User: An aspartate shares a helix with a methionine, a phenylalanine and a valine on my target, a Lactobacillales integrase catalytic domain-containing protein. How do mutations in a 63-residue minibinder affect its fit there?

Target sequence: MIHRDFFAPMPNMKWHTDITEFHLNGEKLYLSPILDGCGGDIVSYSISRHPDMDLVMTMLDKAFVKETALNNCTFHTDQGCQYQSPQYQRALKLQGITQSMSRKGNSMDDDLMENFFGLLKTEMFYDQEYKYHSLQELTQAIKEYIEYYNEERIKSRLKGLTPKEYRNQASINPVF

Starting binder: QPLVDYKAMYELLEEAFLEGKDADAYVAALLAAGANELLKEEYRGFWDRMKDNYIEDYEEENQ

Predicted complex (target, then binder):
Amino acid sequence: MIHRDFFAPMPNMKWHTDITEFHLNGEKLYLSPILDGCGGDIVSYSISRHPDMDLVMTMLDKAFVKETALNNCTFHTDQGCQYQSPQYQRALKLQGITQSMSRKGNSMDDDLMENFFGLLKTEMFYDQEYKYHSLQELTQAIKEYIEYYNEERIKSRLKGLTPKEYRNQASINPVF
Amino acid sequence: QPLVDYKAMYELLEEAFLEGKDADAYVAALLAAGANELLKEEYRGFWDRMKDNYIEDYEEENQ
């Protein structure tokens, strides 16, 4: 699906996650964010040199500290081994979250996360790698980009609101 | 209602860390507060992961 112009009517109804890799000077860095389908804001994220279960579980821990009413949330991923882990699945179940995984070769719901990764990399990473002299510098830049994306980046699709502003408005006045 | 209250777990983690407690003392404090004994390993995992993130954030803010 090339273009989706719909969002969930309220925050915390549809979440998306995936892991993306950055390759910098022979080293690798991984980002695992949660994207909310309401306004596209990033709910939480974790960044690590190790694409292990702690990457994903730290992302969940951070999200669950912030968001407590998730029993109507559907959390979408691909079929990555991290998301098939009993540890991951138990954490979701304990919060009342419904797990959703795309079938192999059927990833229409993955478009939102892929669009975010594309935007992030185009705006701060591709053809700009020379700016980053270490994985620590890249990590800090990713953190700053996500803050900018959530709090300052205006989208025409959101009628001039940032993702965070749209999320807050939809919490008060759901968009059906 | 969620079966696990992560906000309360994090608040207790901050307190335990500032008091110099370890993971065993943290889990014991949760259980004493009425947390589910069957989730001990989940509580320890949360401490191990979030303690490291708490320290990292503190050092970044105070550099």
């Amino acid at each position: 699906m090339i273009h989706r112009d719909f969002f969930a009517p309220m925050p915390n109804m549809k979440w998306h996650t995936d892991i993306t890799e950055f390759h910098l000077n022979g080293e690798k860095l991984y980002l695992s964010p949660i994207l909310d389908g309401c306004g596209g804001d990033i709910v939480s994220y974790s960044i690590s040199r190790h694409p292990d279960m702690d990457l994903v579980m730290t992302m969940l821990d951070k999200a669950f500290v912030k968001e407590t009413a998730l029993n109507n949330c559907t959390f979408h991923t691909d079929q990555g081994c991290q998301y098939q882990s009993p540890q991951y699945q138990r954490a979701l179940k304990l919060q009342g979250i419904t797990q959703s995984m795309s079938r192999k070769g059927n990833s229409m719901d993955d478009d939102l996360m892929e669009n975010f990764f594309g935007l992030l990399k185009t705006e701060m990473f591709y053809d700009q790698e020379y700016k980053y002299h270490s994985l620590q510098e890249l990590t800090q830049a990713i953190k700053e980009y996500i803050e900018y994306y959530n709090e300052e980046r205006i989208k025409s699709r959101l009628k001039g609101l940032t993702p965070k502003e749209y999320r807050n408005q939809a919490s008060i006045n759901p968009v059906f | 209602q969620p079966l696990v209250d992560y906000k309360a777990m994090y608040e207790l983690l901050e307190e335990a860390f500032l008091e110099g407690k370890d993971a065993d003392a943290y889990v014991a404090a949760l259980l004493a507060a009425g947390a589910n004994e069957l989730l001990k390993e989940e509580y320890r995992g949360f401490w191990d992961r979030m303690k490291d993130n708490y320290i990292e954030d503190y050092e970044e803010e105070n550099q």

Expert: Every structure and binding effect here comes from prediction, with no laboratory measurement behind it. Each mutant is built from, and compared with, the best design so far, called the template. Mutations are always in the binder.

User: What does L39I do? L39 is a loop residue resting against the target's L94.

Expert: Predicted affinity falls sharply, and the mutant cannot be placed reliably on the target. Isoleucine is just as hydrophobic but branches closer to the backbone, so shape probably matters in this loop.

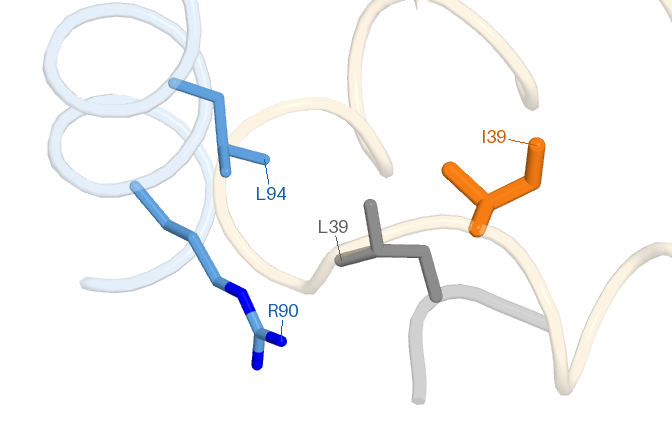
L39I overlaid on the template's pose near target R90 and L94, with the old side chain gray, the new one orange and target residues blue. Only one of the repeated predictions is pictured each time, with dashes for its possible hydrogen bonds; the text counts only contacts that most of the models share.

User: And E42R with M50Q? In helix 3, E42 forms a salt bridge with target R90, while M50 lies against target D61 and K62.

Expert: There is a large fall in predicted affinity, with no dependable binding position. Arginine would put like charges together at R90, and glutamine makes position 50 more polar. Either could be responsible.

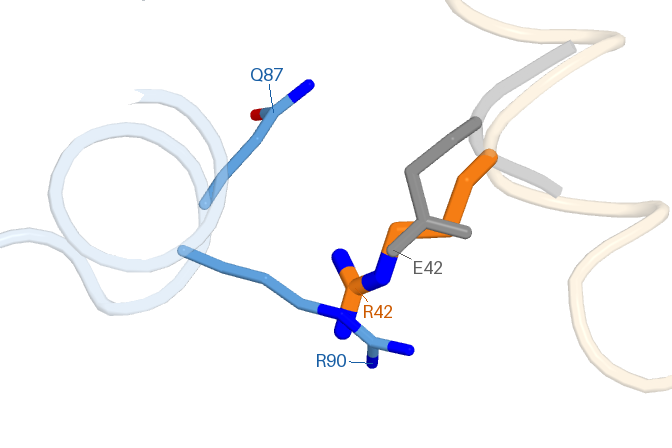
E42R overlaid on the template's pose, with target Q87 and R90.

User: Next is P2N with K7I. P2, in the opening loop, touches target Q95; K7, in helix 1, grazes target F64 and V65.

Expert: Predicted affinity falls steeply, and the binder's placement becomes uncertain. Losing proline may loosen the loop, though its effect cannot be separated from the isoleucine's.

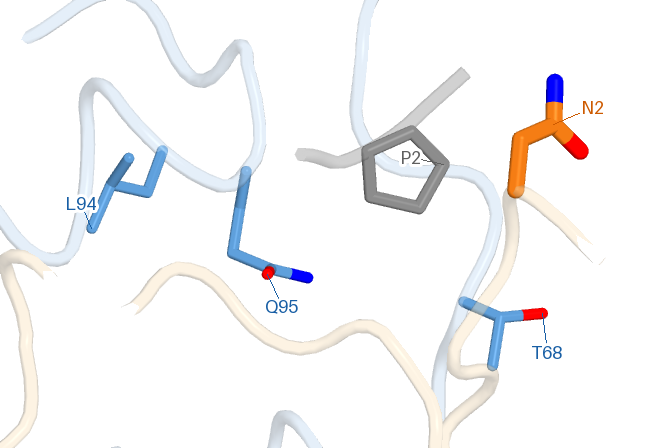
P2N overlaid on the template's pose, with target T68, L94 and Q95.

User: What about E42D with Y43A? E42 pairs with target R90, and its neighbor Y43 has no lasting target contact.

Expert: Predicted affinity rises, and this mutant becomes the template. D42 keeps the salt bridge, while A43 stays clear of the target. The shorter acid may hold R90 with less flexibility to lose, or alanine may favor the helix; neither is tested alone.

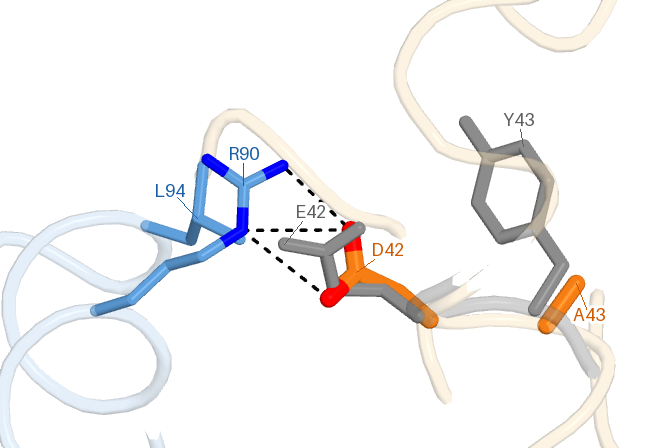
E42D and Y43A, with target R90 and L94.

User: F46, in helix 3, leans on target D61 and V65. How does F46M fare?

Expert: This single mutation makes predicted affinity fall a long way, leaving no trustworthy pose. A flexible methionine apparently cannot replace the broad, rigid ring against that target helix.

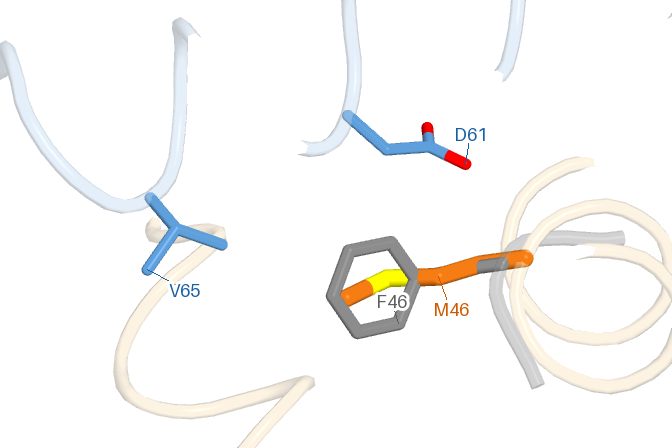
F46M, with target D61 and V65.

User: Consider L3R with M50V. L3 lies against target L94, and their backbones share a hydrogen bond. M50 contacts target D61 and K62.

Expert: Predicted affinity falls heavily, and no clear binding arrangement emerges. Arginine brings charge to a hydrophobic contact, while valine is shorter than methionine and less suited to a helix. Both are plausible causes.

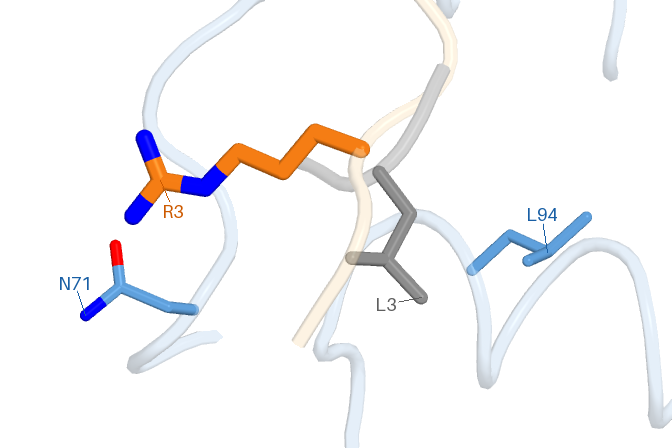
L3R, with target N71 and L94.

User: How about V4G with Y10F? V4 touches target L94 from the opening loop, and Y10 touches target V65 from helix 1.

Expert: Here predicted affinity falls. F10 still meets V65, G4 makes a backbone hydrogen bond to Q95, and the binder's R49 gains target T58. However, P2 leaves Q95, and both L3 and position 4 lose their hold on L94. Glycine may make the loop too mobile, though Y10F could contribute.

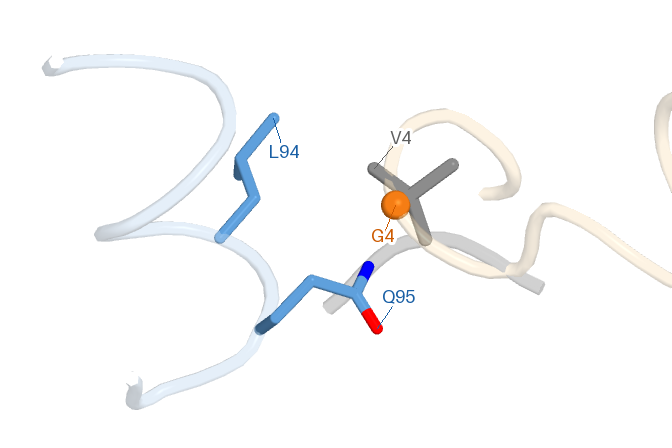
V4G, with target L94 and Q95.

User: K40 begins helix 3 and makes no persistent target contact. What happens with K40P?

Expert: Predicted affinity rises, so K40P joins the template. Proline makes no steady contact either, but the binder's L39 now rests on target R90, its E41 forms a salt bridge with R90, and its R49 adds one with target D54. Proline often suits the start of a helix and may steady this one in a useful orientation.

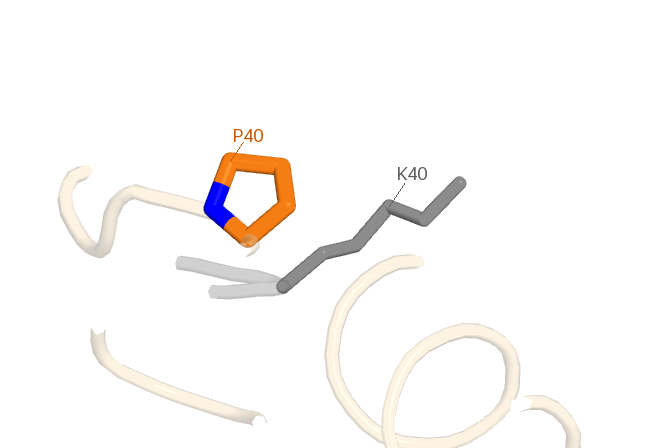
K40P, with no target residue close enough to draw.

User: Now L3W with R49V. L3 holds target L94. R49, in helix 3, lies along target D54, M57 and T58, with salt bridges to D54 and D61.

Expert: The fall in predicted affinity is large. W3 trades L94 for target N71, Q95 and G96, and P2 loses Q95. V49 still touches D54 and T58 but loses M57 and cannot form salt bridges. A displaced loop and the missing charge probably both hurt.

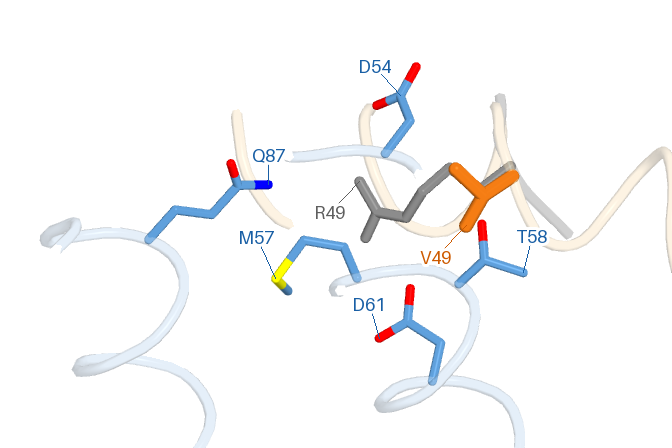
R49V, with target D54, M57, T58, D61 and Q87.

User: And R49H with N53Y? R49 bridges those target aspartates, while N53, a turn further on, only brushes target K62.

Expert: Predicted affinity falls. H49 still touches D54, M57 and T58, and hydrogen bonds to D54 and D61. Y53 settles against K62, but E41 loses its salt bridge to R90. Mostly neutral histidine may be a weaker partner for the acids, although the tyrosine's role is unresolved.

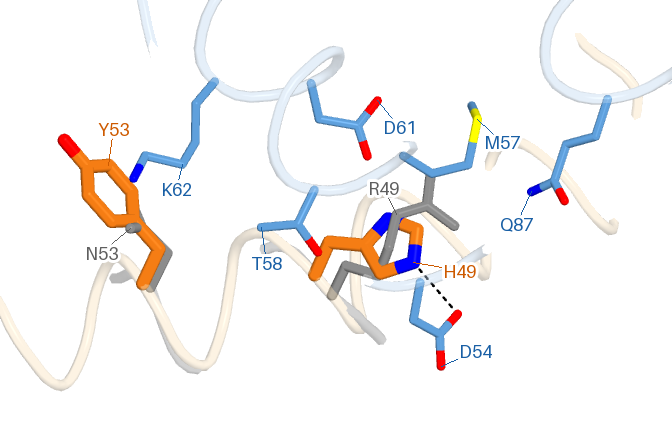
R49H and N53Y, with target D54, M57, T58, D61, K62 and Q87.

User: What of D52S? D52 is in helix 3, without a regular target partner.

Expert: Predicted affinity is essentially unchanged, and the template stays. Serine finds no partner either, suggesting that this charge adds little to binding.

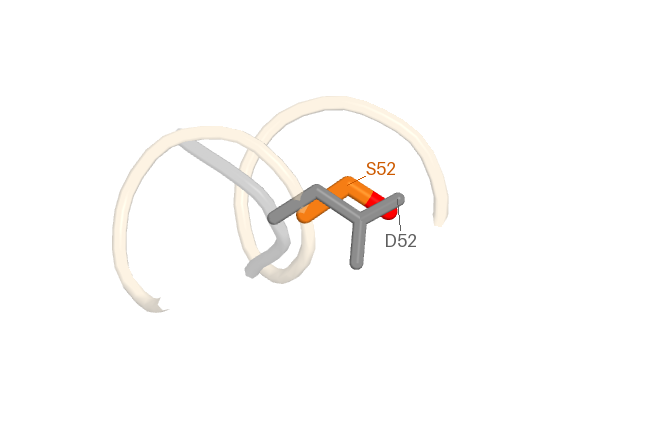
D52S, with no target residue near enough to show.

User: Take L38M with R49N. The loop residue L38 skims target L94, and R49 pairs with target D54 and D61.

Expert: Together they make predicted affinity fall. M38 sits more fully against L94. N49 touches T58 and hydrogen bonds to T58 and D61, but no longer reaches D54 or M57. The lost length and charge may outweigh anything methionine adds.

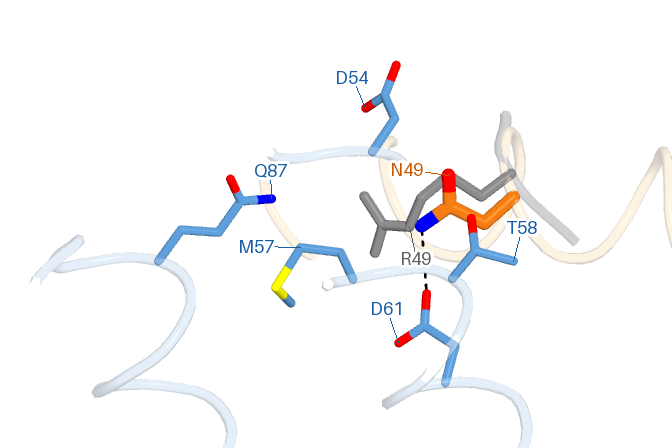
R49N, with target D54, M57, T58, D61 and Q87.

User: L31, in helix 2, has no stable contact with the target. What does L31R do?

Expert: It leaves predicted affinity about level and is not kept. R31 also stays off the target. Salt bridges from binder R49 to target D54 and from binder E56 to target K143 disappear, so these may not be essential individually.

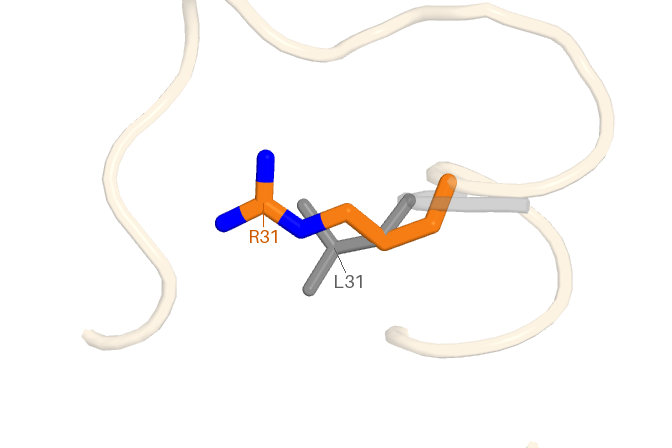
L31R, with no target residue within drawing range.

User: How does L3Y with L39G compare? L3 grips target L94, and L39 now lies on target R90.

Expert: Predicted affinity falls. Y3 only grazes target T68, L94 and Q95, and G39 loses its contact. P2 leaves Q95, and the E41–R90 and R49–D54 salt bridges go too. The aromatic ring may fit the opening loop poorly, while glycine may loosen the approach to helix 3.

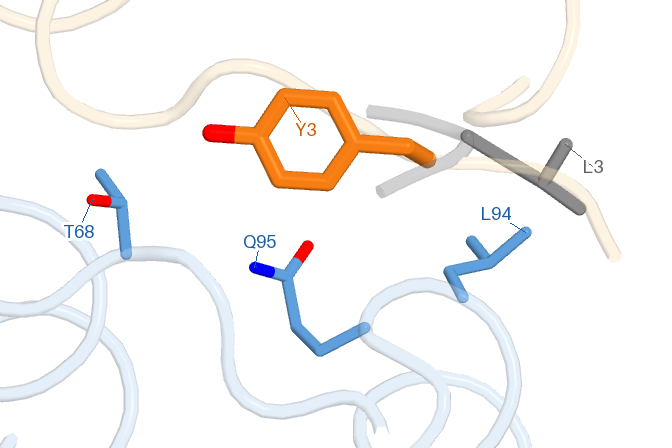
L3Y, with target T68, L94 and Q95.

User: And E14K with L38I? E14, in helix 1, has no sustained target contact, and L38 lightly touches target L94.

Expert: This pair makes predicted affinity rise, and both mutations enter the template. K14 stays off the target and I38 still only skims L94, so the contacts explain neither the gain nor which mutation supplies it.

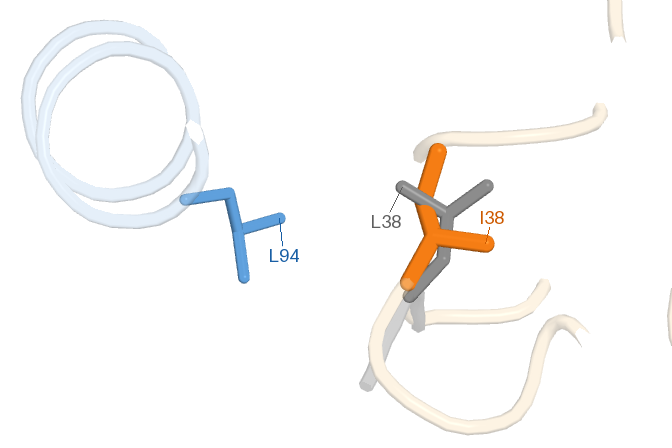
L38I, with target L94.

User: What about E37K with F46K? The loop residue E37 brushes target L94, and F46 covers target D61 and V65.

Expert: Predicted affinity falls drastically, and the model finds no convincing placement. Lysine could in principle pair with D61, but it lacks a ring to cover V65. That fits the F46M result, though E37K may add to the loss.

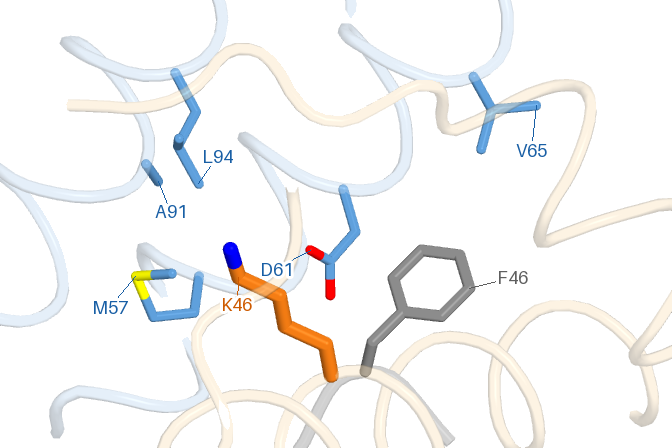
F46K overlaid on the template's pose, with target M57, D61, V65, A91 and L94.

User: M50 rests against target D61 and K62. How does M50Y do?

Expert: A fall in predicted affinity follows. Y50 keeps no steady target contact, and the R49–D54 and E56–K143 salt bridges are lost. Those also vanish harmlessly with L31R, so the likelier cause is that a stiff ring cannot lie where the slender methionine does.

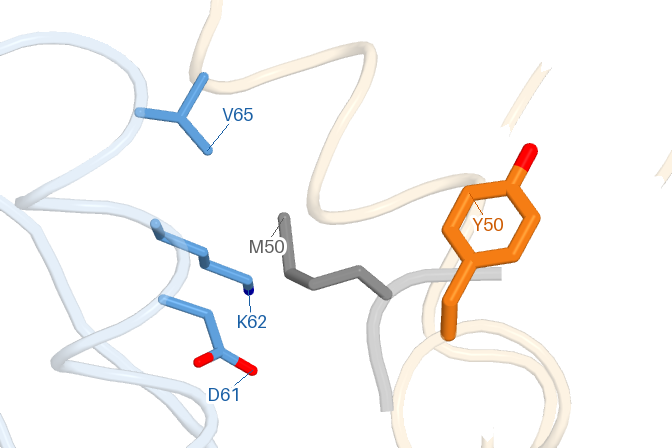
M50Y, with target D61, K62 and V65.

User: Consider F46Q with R49L. F46 meets target D61 and V65; R49 runs along target D54, M57 and T58 and pairs with both aspartates.

Expert: Predicted affinity falls far below the template's, with no credible pose. The mutant removes both the ring and the positive charge around D61, which probably strips away the center of the interface, though their shares are unknown.

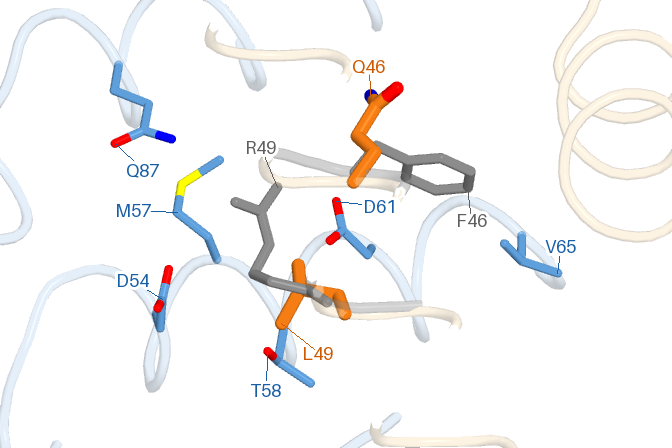
R49L and F46Q overlaid on the template's pose, with target D54, M57, T58, D61, V65 and Q87.

User: And K7V? K7 makes only glancing contact with target F64 and V65.

Expert: Predicted affinity holds roughly steady, so the template remains. V7 and M50 both gain contact with V65, while V4 loses a backbone hydrogen bond to target Q95 and Y6 loses target D61. The gains and losses may cancel.

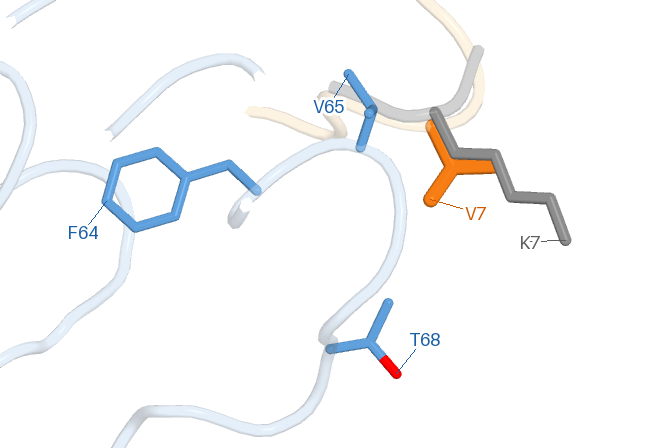
K7V, with target F64, V65 and T68.

User: Which design is best overall, and what does this target want?

Expert: The best carries E14K, L38I, K40P, E42D and Y43A. Its predicted affinity is far above the starting binder's, and its interface is modelled with confidence.

Final binder: QPLVDYKAMYELLKEAFLEGKDADAYVAALLAAGANEILPEDARGFWDRMKDNYIEDYEEENQ

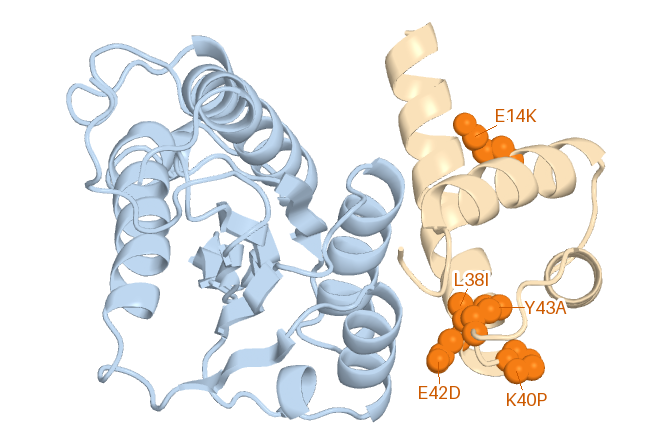
The final complex, with the target pale blue, the binder pale orange and side chains that differ from the start as orange spheres.

The predictions favor phenylalanine at binder position 46 over target D61 and V65, with a flexible methionine at 50 against D61 and K62. They also favor the long, positive R49 between target D54 and D61, although its replacements all come with other mutations. Binder Y6 and Y10 add aromatic cover around V65.

At target L94 and Q95, they favor keeping the binder's P2, L3 and V4 loop, with its compact hydrophobic side chains and backbone hydrogen bonds. Target R90 is best met by acids at 41 and 42, leucine at 39 and proline at 40. Binder E56 and E60 pair with target K143, though E56's bridge appears dispensable.

The predictions argue against giving up the ring at 46, or using tyrosine at 50 or isoleucine at 39. Less certainly, since the evidence comes from paired mutations, they disfavor a positive charge at 42, neutral residues at 49, bulky or charged residues at 3, and glycine at 4 or 39.